Biochemist: The binder covers a surface of the FAD assembly factor SdhE where helices and loops bring together a tryptophan, a cluster of basic residues and an acidic patch. These are the sequences.

Target: MCYCGCQRATAEEPTMDEPAELNKLRWRSRRGMRELDHLFDRYLSHRWAQASEAERGVFLRFLDCEDDKLWRWLMGYEVCQDASFAALIVTIRALPA

Starting binder: VSRRRRRREERAFERMLEILRRYAGESEESRIRMAAHKAAYEVYEEFGLSLRTLFRIAELVTRRLLREMPRNARIYLRAIREQRRFVEEMLRQ

Modelled complex:
């Protein structure tokens, strides 16, 4: 049985399917830090579907920033100087639990 | 086909080993953990591996590193196992 919506098209023995695109993004956003992982999972669960393509692009770039920067910005220890990231940070921090 | 798959898996192993060796001098656990998470995802994407194959390779790489960087390798191993559980749980939903 395939949970990601993939079809069984081959006669070969089944293997684990590739995760759906949103699930791959959840995996991509994992940092192994409880607080960051919670915030990113919350964003992807509650905001991603409604986010514009522009906001989604900012999020993907944000994930590529240095991990110390992500931590300091999202925890409020440092003010981010990039306007797009700053707006995203506000959005991420404001989401309900 | 089998020989081609073995070569791809060998290249994936060597790539992950190369990535994680770069952090041999890193002492911050959070950075070591994040390196493991990023490396696993990058190798998965680069080599088009199945999830089973990726996590088998990742454990082999971290075990290879135990002799040369035991502290970091233990952190990598825990991080890889946590990541595997996360992905497996995600697929069940």
């Amino acid at each position: 049985m395939c949970y990601c919506g993939c079809q069984r098209a081959t006669a070969e023995e089944p293997t684990m399917d590739e995760p759906a695109e949103l699930n791959k993004l959840r995996w991509r956003s994992r940092r192994g830090m409880r607080e960051l992982d919670h915030l990113f999972d919350r964003y992807l669960s509650h905001r991603w579907a409604q986010a514009s393509e522009a906001e989604r692009g900012v999020f993907l770039r944000f994930l590529d920033c240095e991990d110390d920067k992500l931590w300091r910005w999202l925890m409020g220890y440092e003010v981010c100087q990039d306007a797009s990231f700053a707006a995203l940070i506000v959005t991420i921090r404001a989401l309900p639990a | 086909v089998s020989r081609r798959r073995r070569r791809r898996e060998e290249r994936a192993f060597e790539r992950m080993l190369e990535i994680l060796r770069r952090y041999a001098g890193e002492s911050e656990e959070s950075r070591i953990r994040m390196a493991a998470h990023k490396a696993a995802y990058e190798v998965y994407e680069e080599f088009g591996l199945s999830l089973r194959t990726l996590f088998r390779i990742a454990e082999l790489v971290t075990r290879r590193l135990l002799r040369e960087m035991p502290r970091n390798a233990r952190i990598y191993l825990r991080a890889i196992r946590e990541q595997r559980r996360f992905v497996e749980e995600m697929l069940r939903q």

How do they fit together?

Structural biologist: The binder's helices 2, 3 and 4 surround the target's W27, and helix 2 also runs past the target's R31 and G32 to its D67 and D68. All the structures and binding effects here are computed, not measured in a laboratory. Each mutant is compared with the baseline, the best design up to that point.

Biochemist: What happens with M90G and L91Y in the binder's helix 4?

Structural biologist: They are predicted to impair binding severely. M90 lies against the target's N23 and L91 against its P19, but the mutant has no reliable placement. Glycine removes a side chain and tends to loosen helices, while tyrosine needs more room than leucine, so either could be responsible.

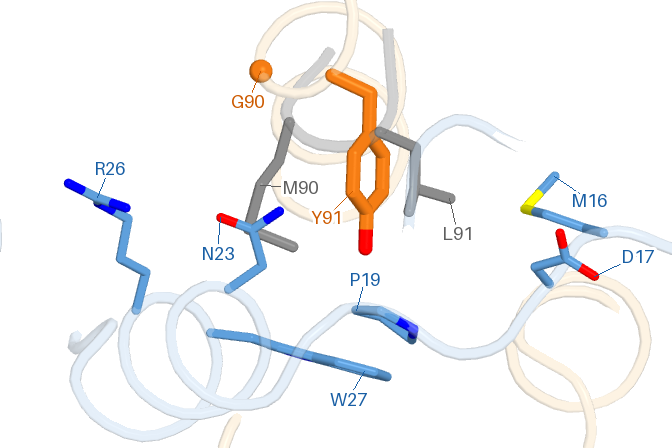
M90G and L91Y are overlaid on the baseline pose near target P19 and N23, with old side chains gray, new ones orange and target residues blue. In every panel, a dashed line is a polar contact in that particular model; only those that persist from model to model count as bonds in the text.

Biochemist: And R33E, in helix 2?

Structural biologist: That mutant is predicted to bind far worse. The binder's R33 rests on the target's G32 and hydrogen-bonds to its backbone. Glutamate cannot donate such a bond, which may contribute, though the new pose is too uncertain to tell.

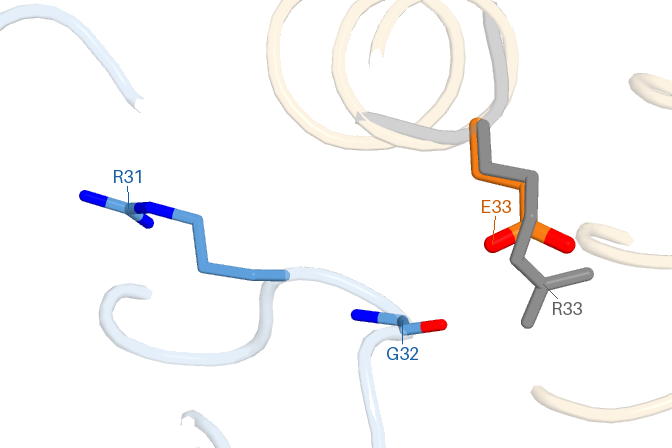
R33E is overlaid on the baseline pose beside target R31 and G32.

Biochemist: What does its neighbor's change, M34Y, do?

Structural biologist: It is predicted to destabilize the complex. The binder's M34 fits against the target's R31, M33 and D67. No clear binding mode emerges for the mutant, perhaps because a rigid ring adapts less readily than methionine.

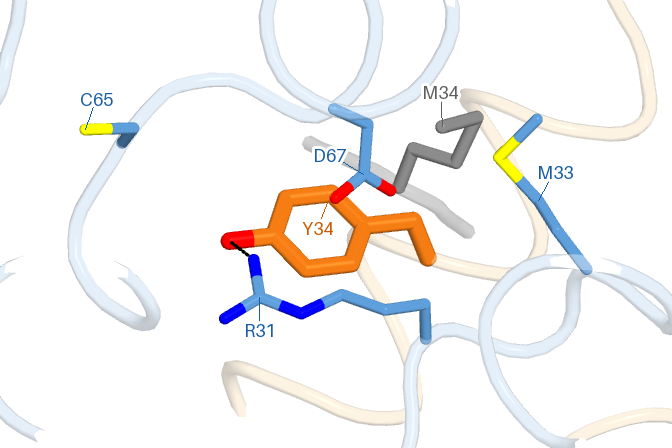
M34Y is shown with target R31, M33 and D67.

Biochemist: How about Y44N with E45D, further along helix 2?

Structural biologist: The pair is predicted to impair binding greatly. Y44 touches the target's W27, and E45 forms a salt bridge with its K24. Both replacements are shorter and might fall short of those partners, but their positions cannot be established.

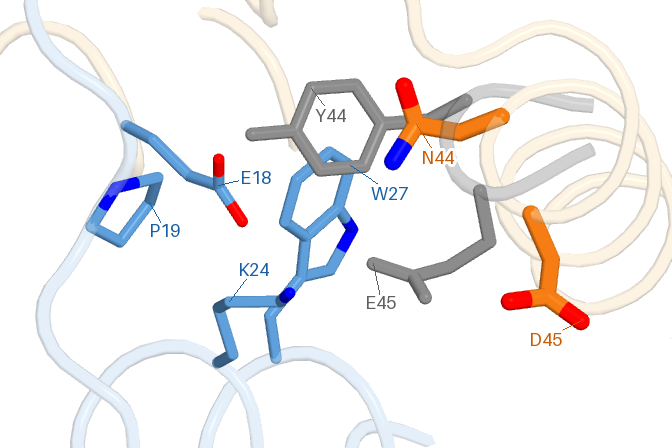
Y44N and E45D are overlaid on the baseline pose near target K24 and W27.

Biochemist: Suppose M34Y is combined with M90A.

Structural biologist: Then the design is predicted to bind much worse, and its docking is uncertain. M34Y is already unfavorable alone, and trimming the binder's M90 may add to the cost by removing its contact with the target's N23.

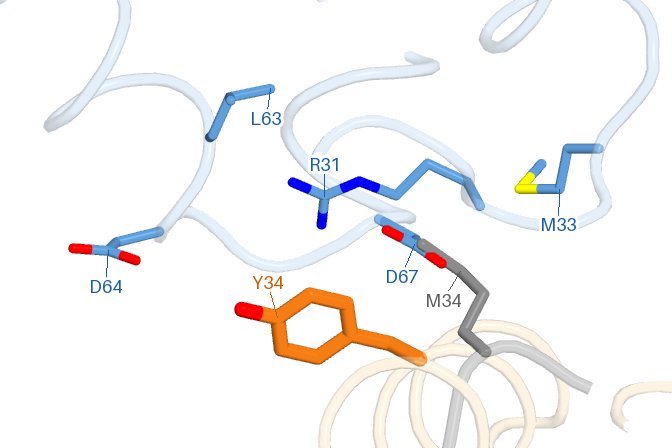
M34Y is shown among target R31, M33, D64 and D67.

Biochemist: What about R52L in helix 3?

Structural biologist: It is predicted to impair binding. The binder's R52 has no consistent partner on the target, and the mutant has no dependable pose, so the contacts don't explain this result.

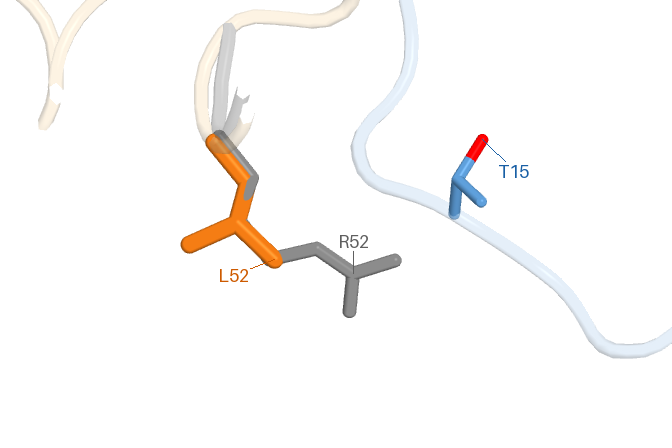
R52L is overlaid on the baseline pose with target T15.

Biochemist: How do Y41G and V87I fare?

Structural biologist: They are predicted to destabilize the complex strongly. From helix 2, Y41 covers the target's W27 and R28, while V87 meets W27 from helix 4. Glycine may leave a gap and isoleucine may crowd the tryptophan, but the mutant's placement is unresolved and the effects can't be separated.

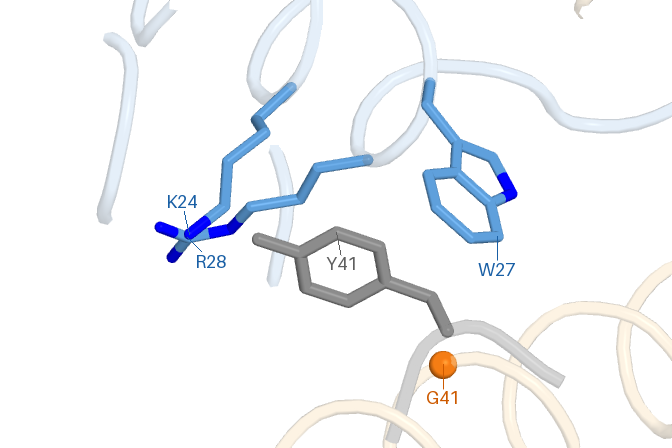
Y41G is overlaid on the baseline pose by target K24, W27 and R28.

Biochemist: What if K38N and E45V go into helix 2?

Structural biologist: The mutant is predicted to bind far worse. K38 pairs with the target's D67, although it also sits near the like-charged R31, and E45 pairs with the target's K24. Neutral replacements cannot form those salt bridges, which may be why no convincing pose remains.

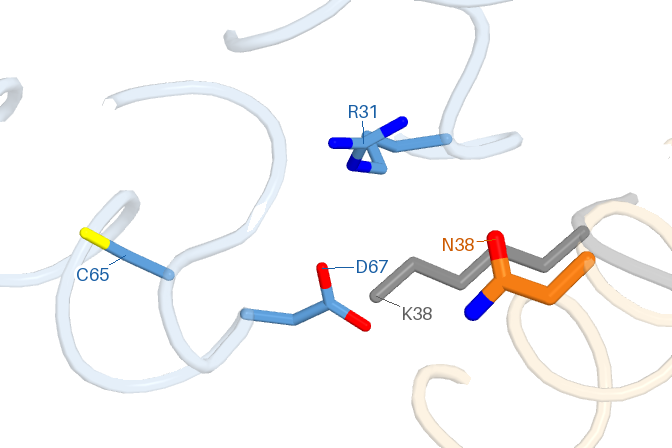
K38N is overlaid on the baseline pose near target R31 and D67.

Biochemist: And Y44K together with Q83W?

Structural biologist: That combination is predicted to impair binding sharply. The binder's Y44 and Q83 both border the target's W27. Lysine brings positive charge to an already basic region, and tryptophan adds considerable bulk. With the arrangement uncertain, both remain only possible causes.

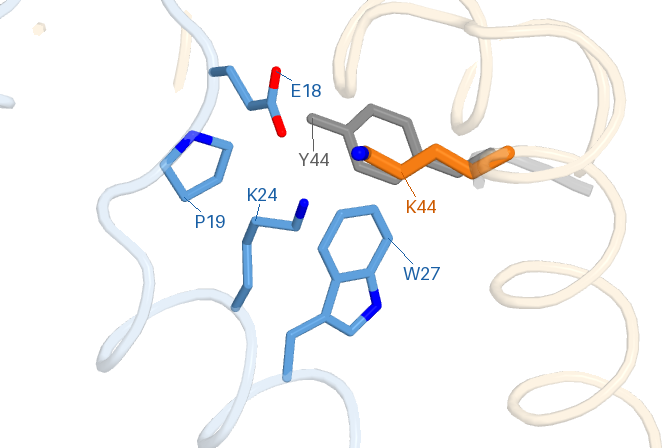
Y44K is overlaid on the baseline pose near target K24 and W27.

Biochemist: What comes of pairing R33E with L51P in helix 3?

Structural biologist: Predicted binding is essentially unchanged. E33 only grazes the target's R31 and G32, without the backbone hydrogen bond. P51 keeps leucine's contact with the target's W27 but not with its P19. The contacts don't explain why this pair is tolerated when R33E alone is not, but they suggest that the hydrogen bond can be dispensable. The starting design remains the baseline.

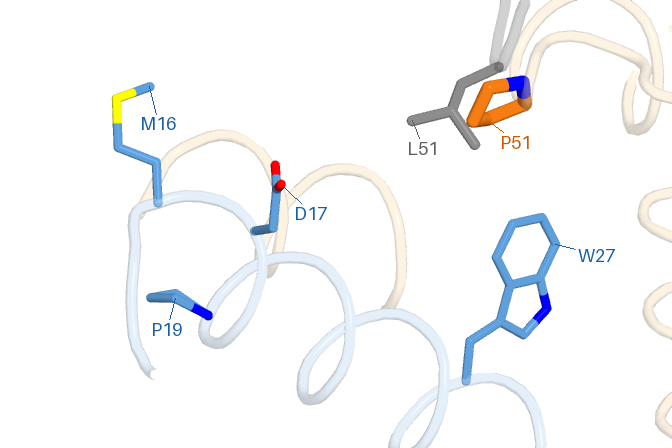
L51P is shown with target P19 and W27.

Biochemist: And R33L with L51K, at the same positions?

Structural biologist: These are predicted to destabilize the complex greatly, leaving no trustworthy pose. Leucine cannot make R33's hydrogen bond, but the previous mutant manages without it. Lysine may be awkward because it puts a charge where L51 meets the target's nonpolar P19 and W27, though it is not tested alone.

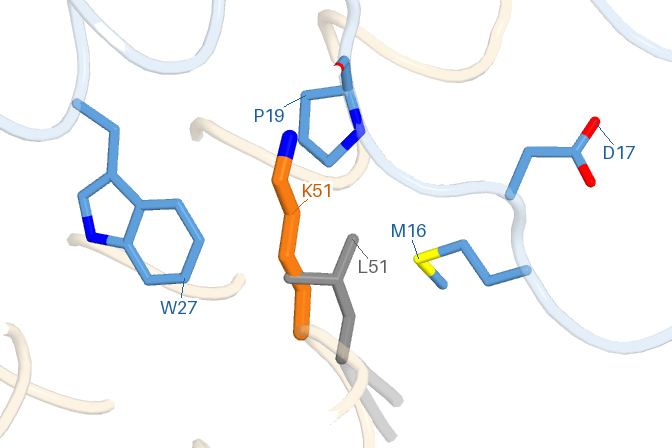
L51K is overlaid on the baseline pose beside target P19 and W27.

Biochemist: What do H37F and K38R do in helix 2?

Structural biologist: They are predicted to improve binding. F37 keeps histidine's contacts with the target's R31 and G32 and reaches R30 too. R38 retains the salt bridge to D67 and, though still near R31, adds hydrogen bonds to the backbone of L63 and C65. Arginine's broad guanidinium group suits such a set of acceptors. Elsewhere, the binder's Y44 gains contact with K24 and its F86 leaves R26. Neither change can take the credit alone, and both enter the baseline.

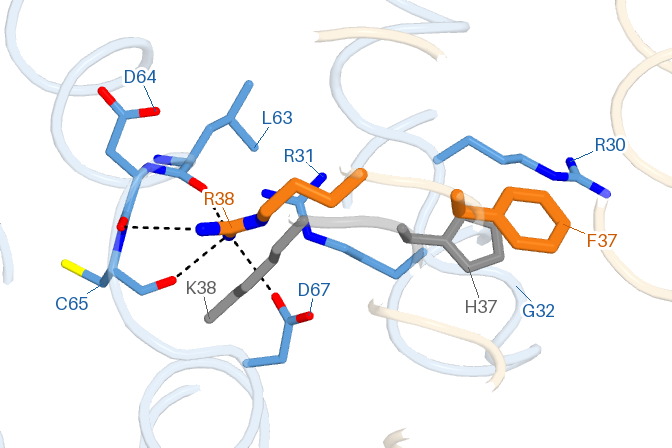
H37F and K38R are shown with target R30, R31, G32, L63, C65 and D67.

Biochemist: From there, what about R38K with Q83K?

Structural biologist: The mutant is predicted to bind much worse and cannot be placed with confidence. Returning to lysine probably sacrifices R38's backbone hydrogen bonds, while K83 puts a charge beside the target's W27. The starting design accommodates K38, so the reversal may be only part of the explanation.

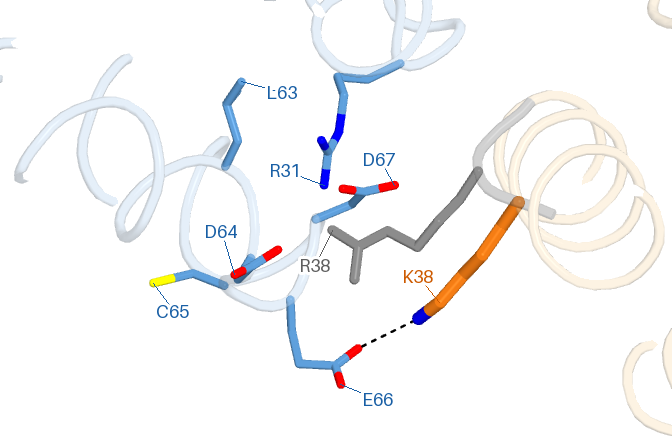
R38K is shown near target R31, L63, C65 and D67.

Biochemist: How does E82Y in helix 4 turn out?

Structural biologist: It is predicted to impair binding. E82 just brushes the target's R30, whereas Y82 hydrogen-bonds to it, and the binder's M90 gains a backbone hydrogen bond with N23. However, the pose shifts, taking Y41 and Y44 off the target's K24 and L51 off its P19. The new bonds apparently don't repay the lost packing.

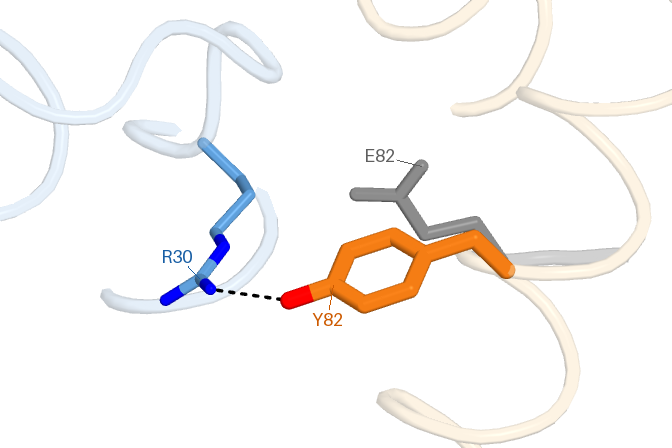
E82Y is shown beside target R30.

Biochemist: What about V87A, in the same helix?

Structural biologist: It is predicted to stabilize the complex greatly. Alanine still touches the target's W27, and the contacts around it rearrange. The binder's F86 and M90 now reach R26, and its L91 moves from P19 to K24, while Y44 leaves K24 and L51 leaves P19. The smaller side chain may let helix 4 settle closer, and alanine also favors helices more than valine does. A87 joins the baseline.

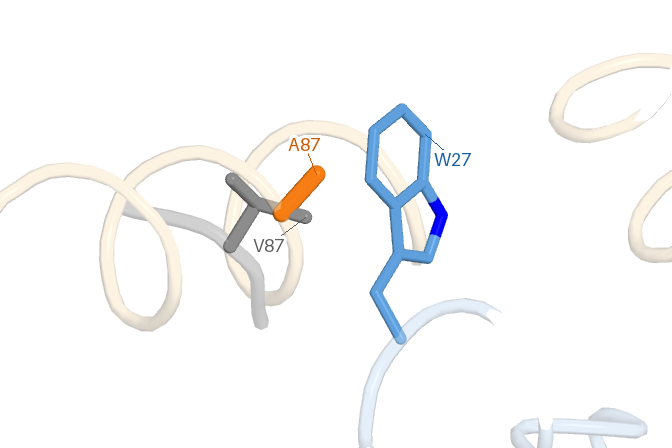
V87A is shown next to target W27.

Biochemist: And if F37L and A87L are made together?

Structural biologist: The design is predicted to bind far worse, with no well-defined pose. Leucine lacks the flat ring that F37 lays against the target's R30, R31 and G32, and at position 87 it adds bulk beside W27. Crowding would fit alanine's advantage over valine, though this pair cannot prove it.

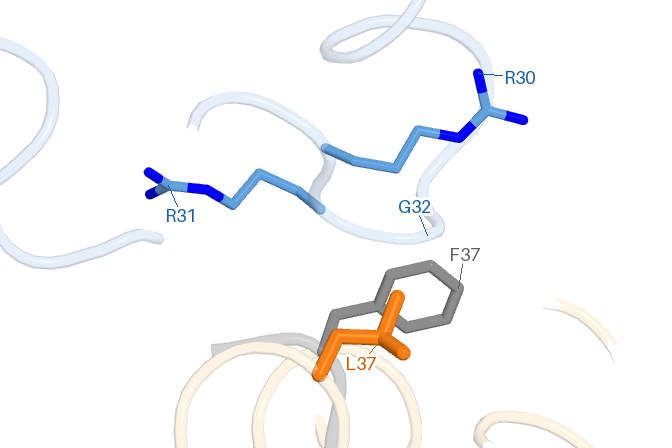
F37L is overlaid on the baseline pose by target R30, R31 and G32.

Biochemist: What is the effect of Q83S in helix 4?

Structural biologist: It is predicted to improve binding. Glutamine simply rests against the target's W27, while serine hydrogen-bonds to it, plausibly because its short side chain holds a hydroxyl near the indole nitrogen. The binder's R33 loses its packing against G32, but S83 is carried into the baseline.

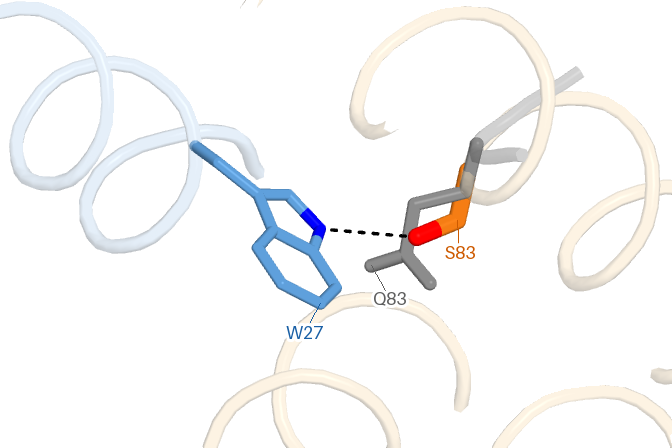
Q83S is shown next to target W27.

Biochemist: How does M34Y behave on this baseline?

Structural biologist: Here it is predicted to destabilize the complex severely. Y34 hydrogen-bonds to the target's R31 and still touches R31 and D67, but loses methionine's contact with the target's M33. The binder's R33 regains its packing on G32. Its R38 gains a salt bridge to D64, yet stops packing there and gives up backbone hydrogen bonds to D64 and C65. The ring seems to fit poorly and disturb R38, so methionine stays.

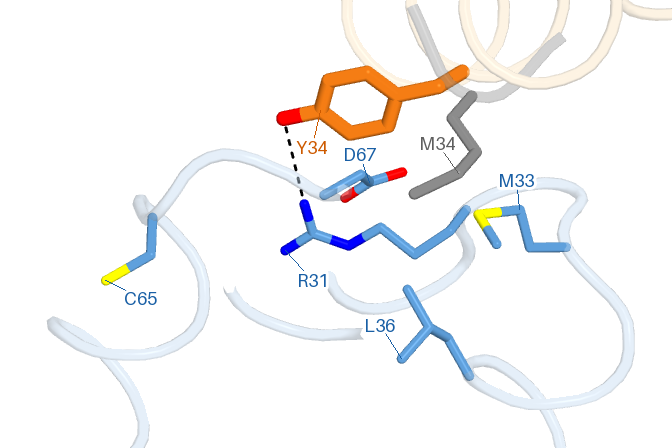
M34Y is shown with target R31, M33, C65 and D67.

Biochemist: Which design comes out best overall?

Structural biologist: The one carrying H37F, K38R, Q83S and V87A. It is predicted to bind far better than the starting design, and its interface is modelled with confidence.

Final binder: VSRRRRRREERAFERMLEILRRYAGESEESRIRMAAFRAAYEVYEEFGLSLRTLFRIAELVTRRLLREMPRNARIYLRAIRESRRFAEEMLRQ

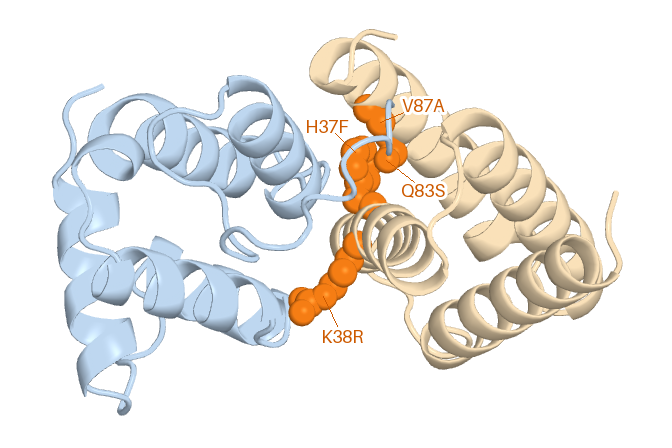
The final complex is shown with the target pale blue, the binder pale orange and the side chains that differ from the start as orange spheres.

Biochemist: So what does this target want from a binder?

Structural biologist: The predictions favor a close enclosure for the target's W27. The binder's Y41, Y44, L51, L54, F55, F86 and L91 supply aromatic and aliphatic surfaces, with M90 alongside on the target's N23 and R26. The clearest preferences are for small residues there: alanine at binder position 87 and a hydrogen-bonding serine at 83.

Along helix 2, the predictions favor flexible methionine at 34, and phenylalanine at 37 together with arginine at 38, which reaches both D67 and the backbone from L63 to C65 on the target. The best design also keeps salt bridges from the binder's E45 to the target's K24, and from the binder's R31 to the target's D68.

They disfavor tyrosine at 34 or 82, where a new hydrogen bond comes with lost packing. Extra bulk at 83 or 87, lysine beside the target's W27 and glycine in the contacting helices also look best avoided, although that evidence comes from paired changes.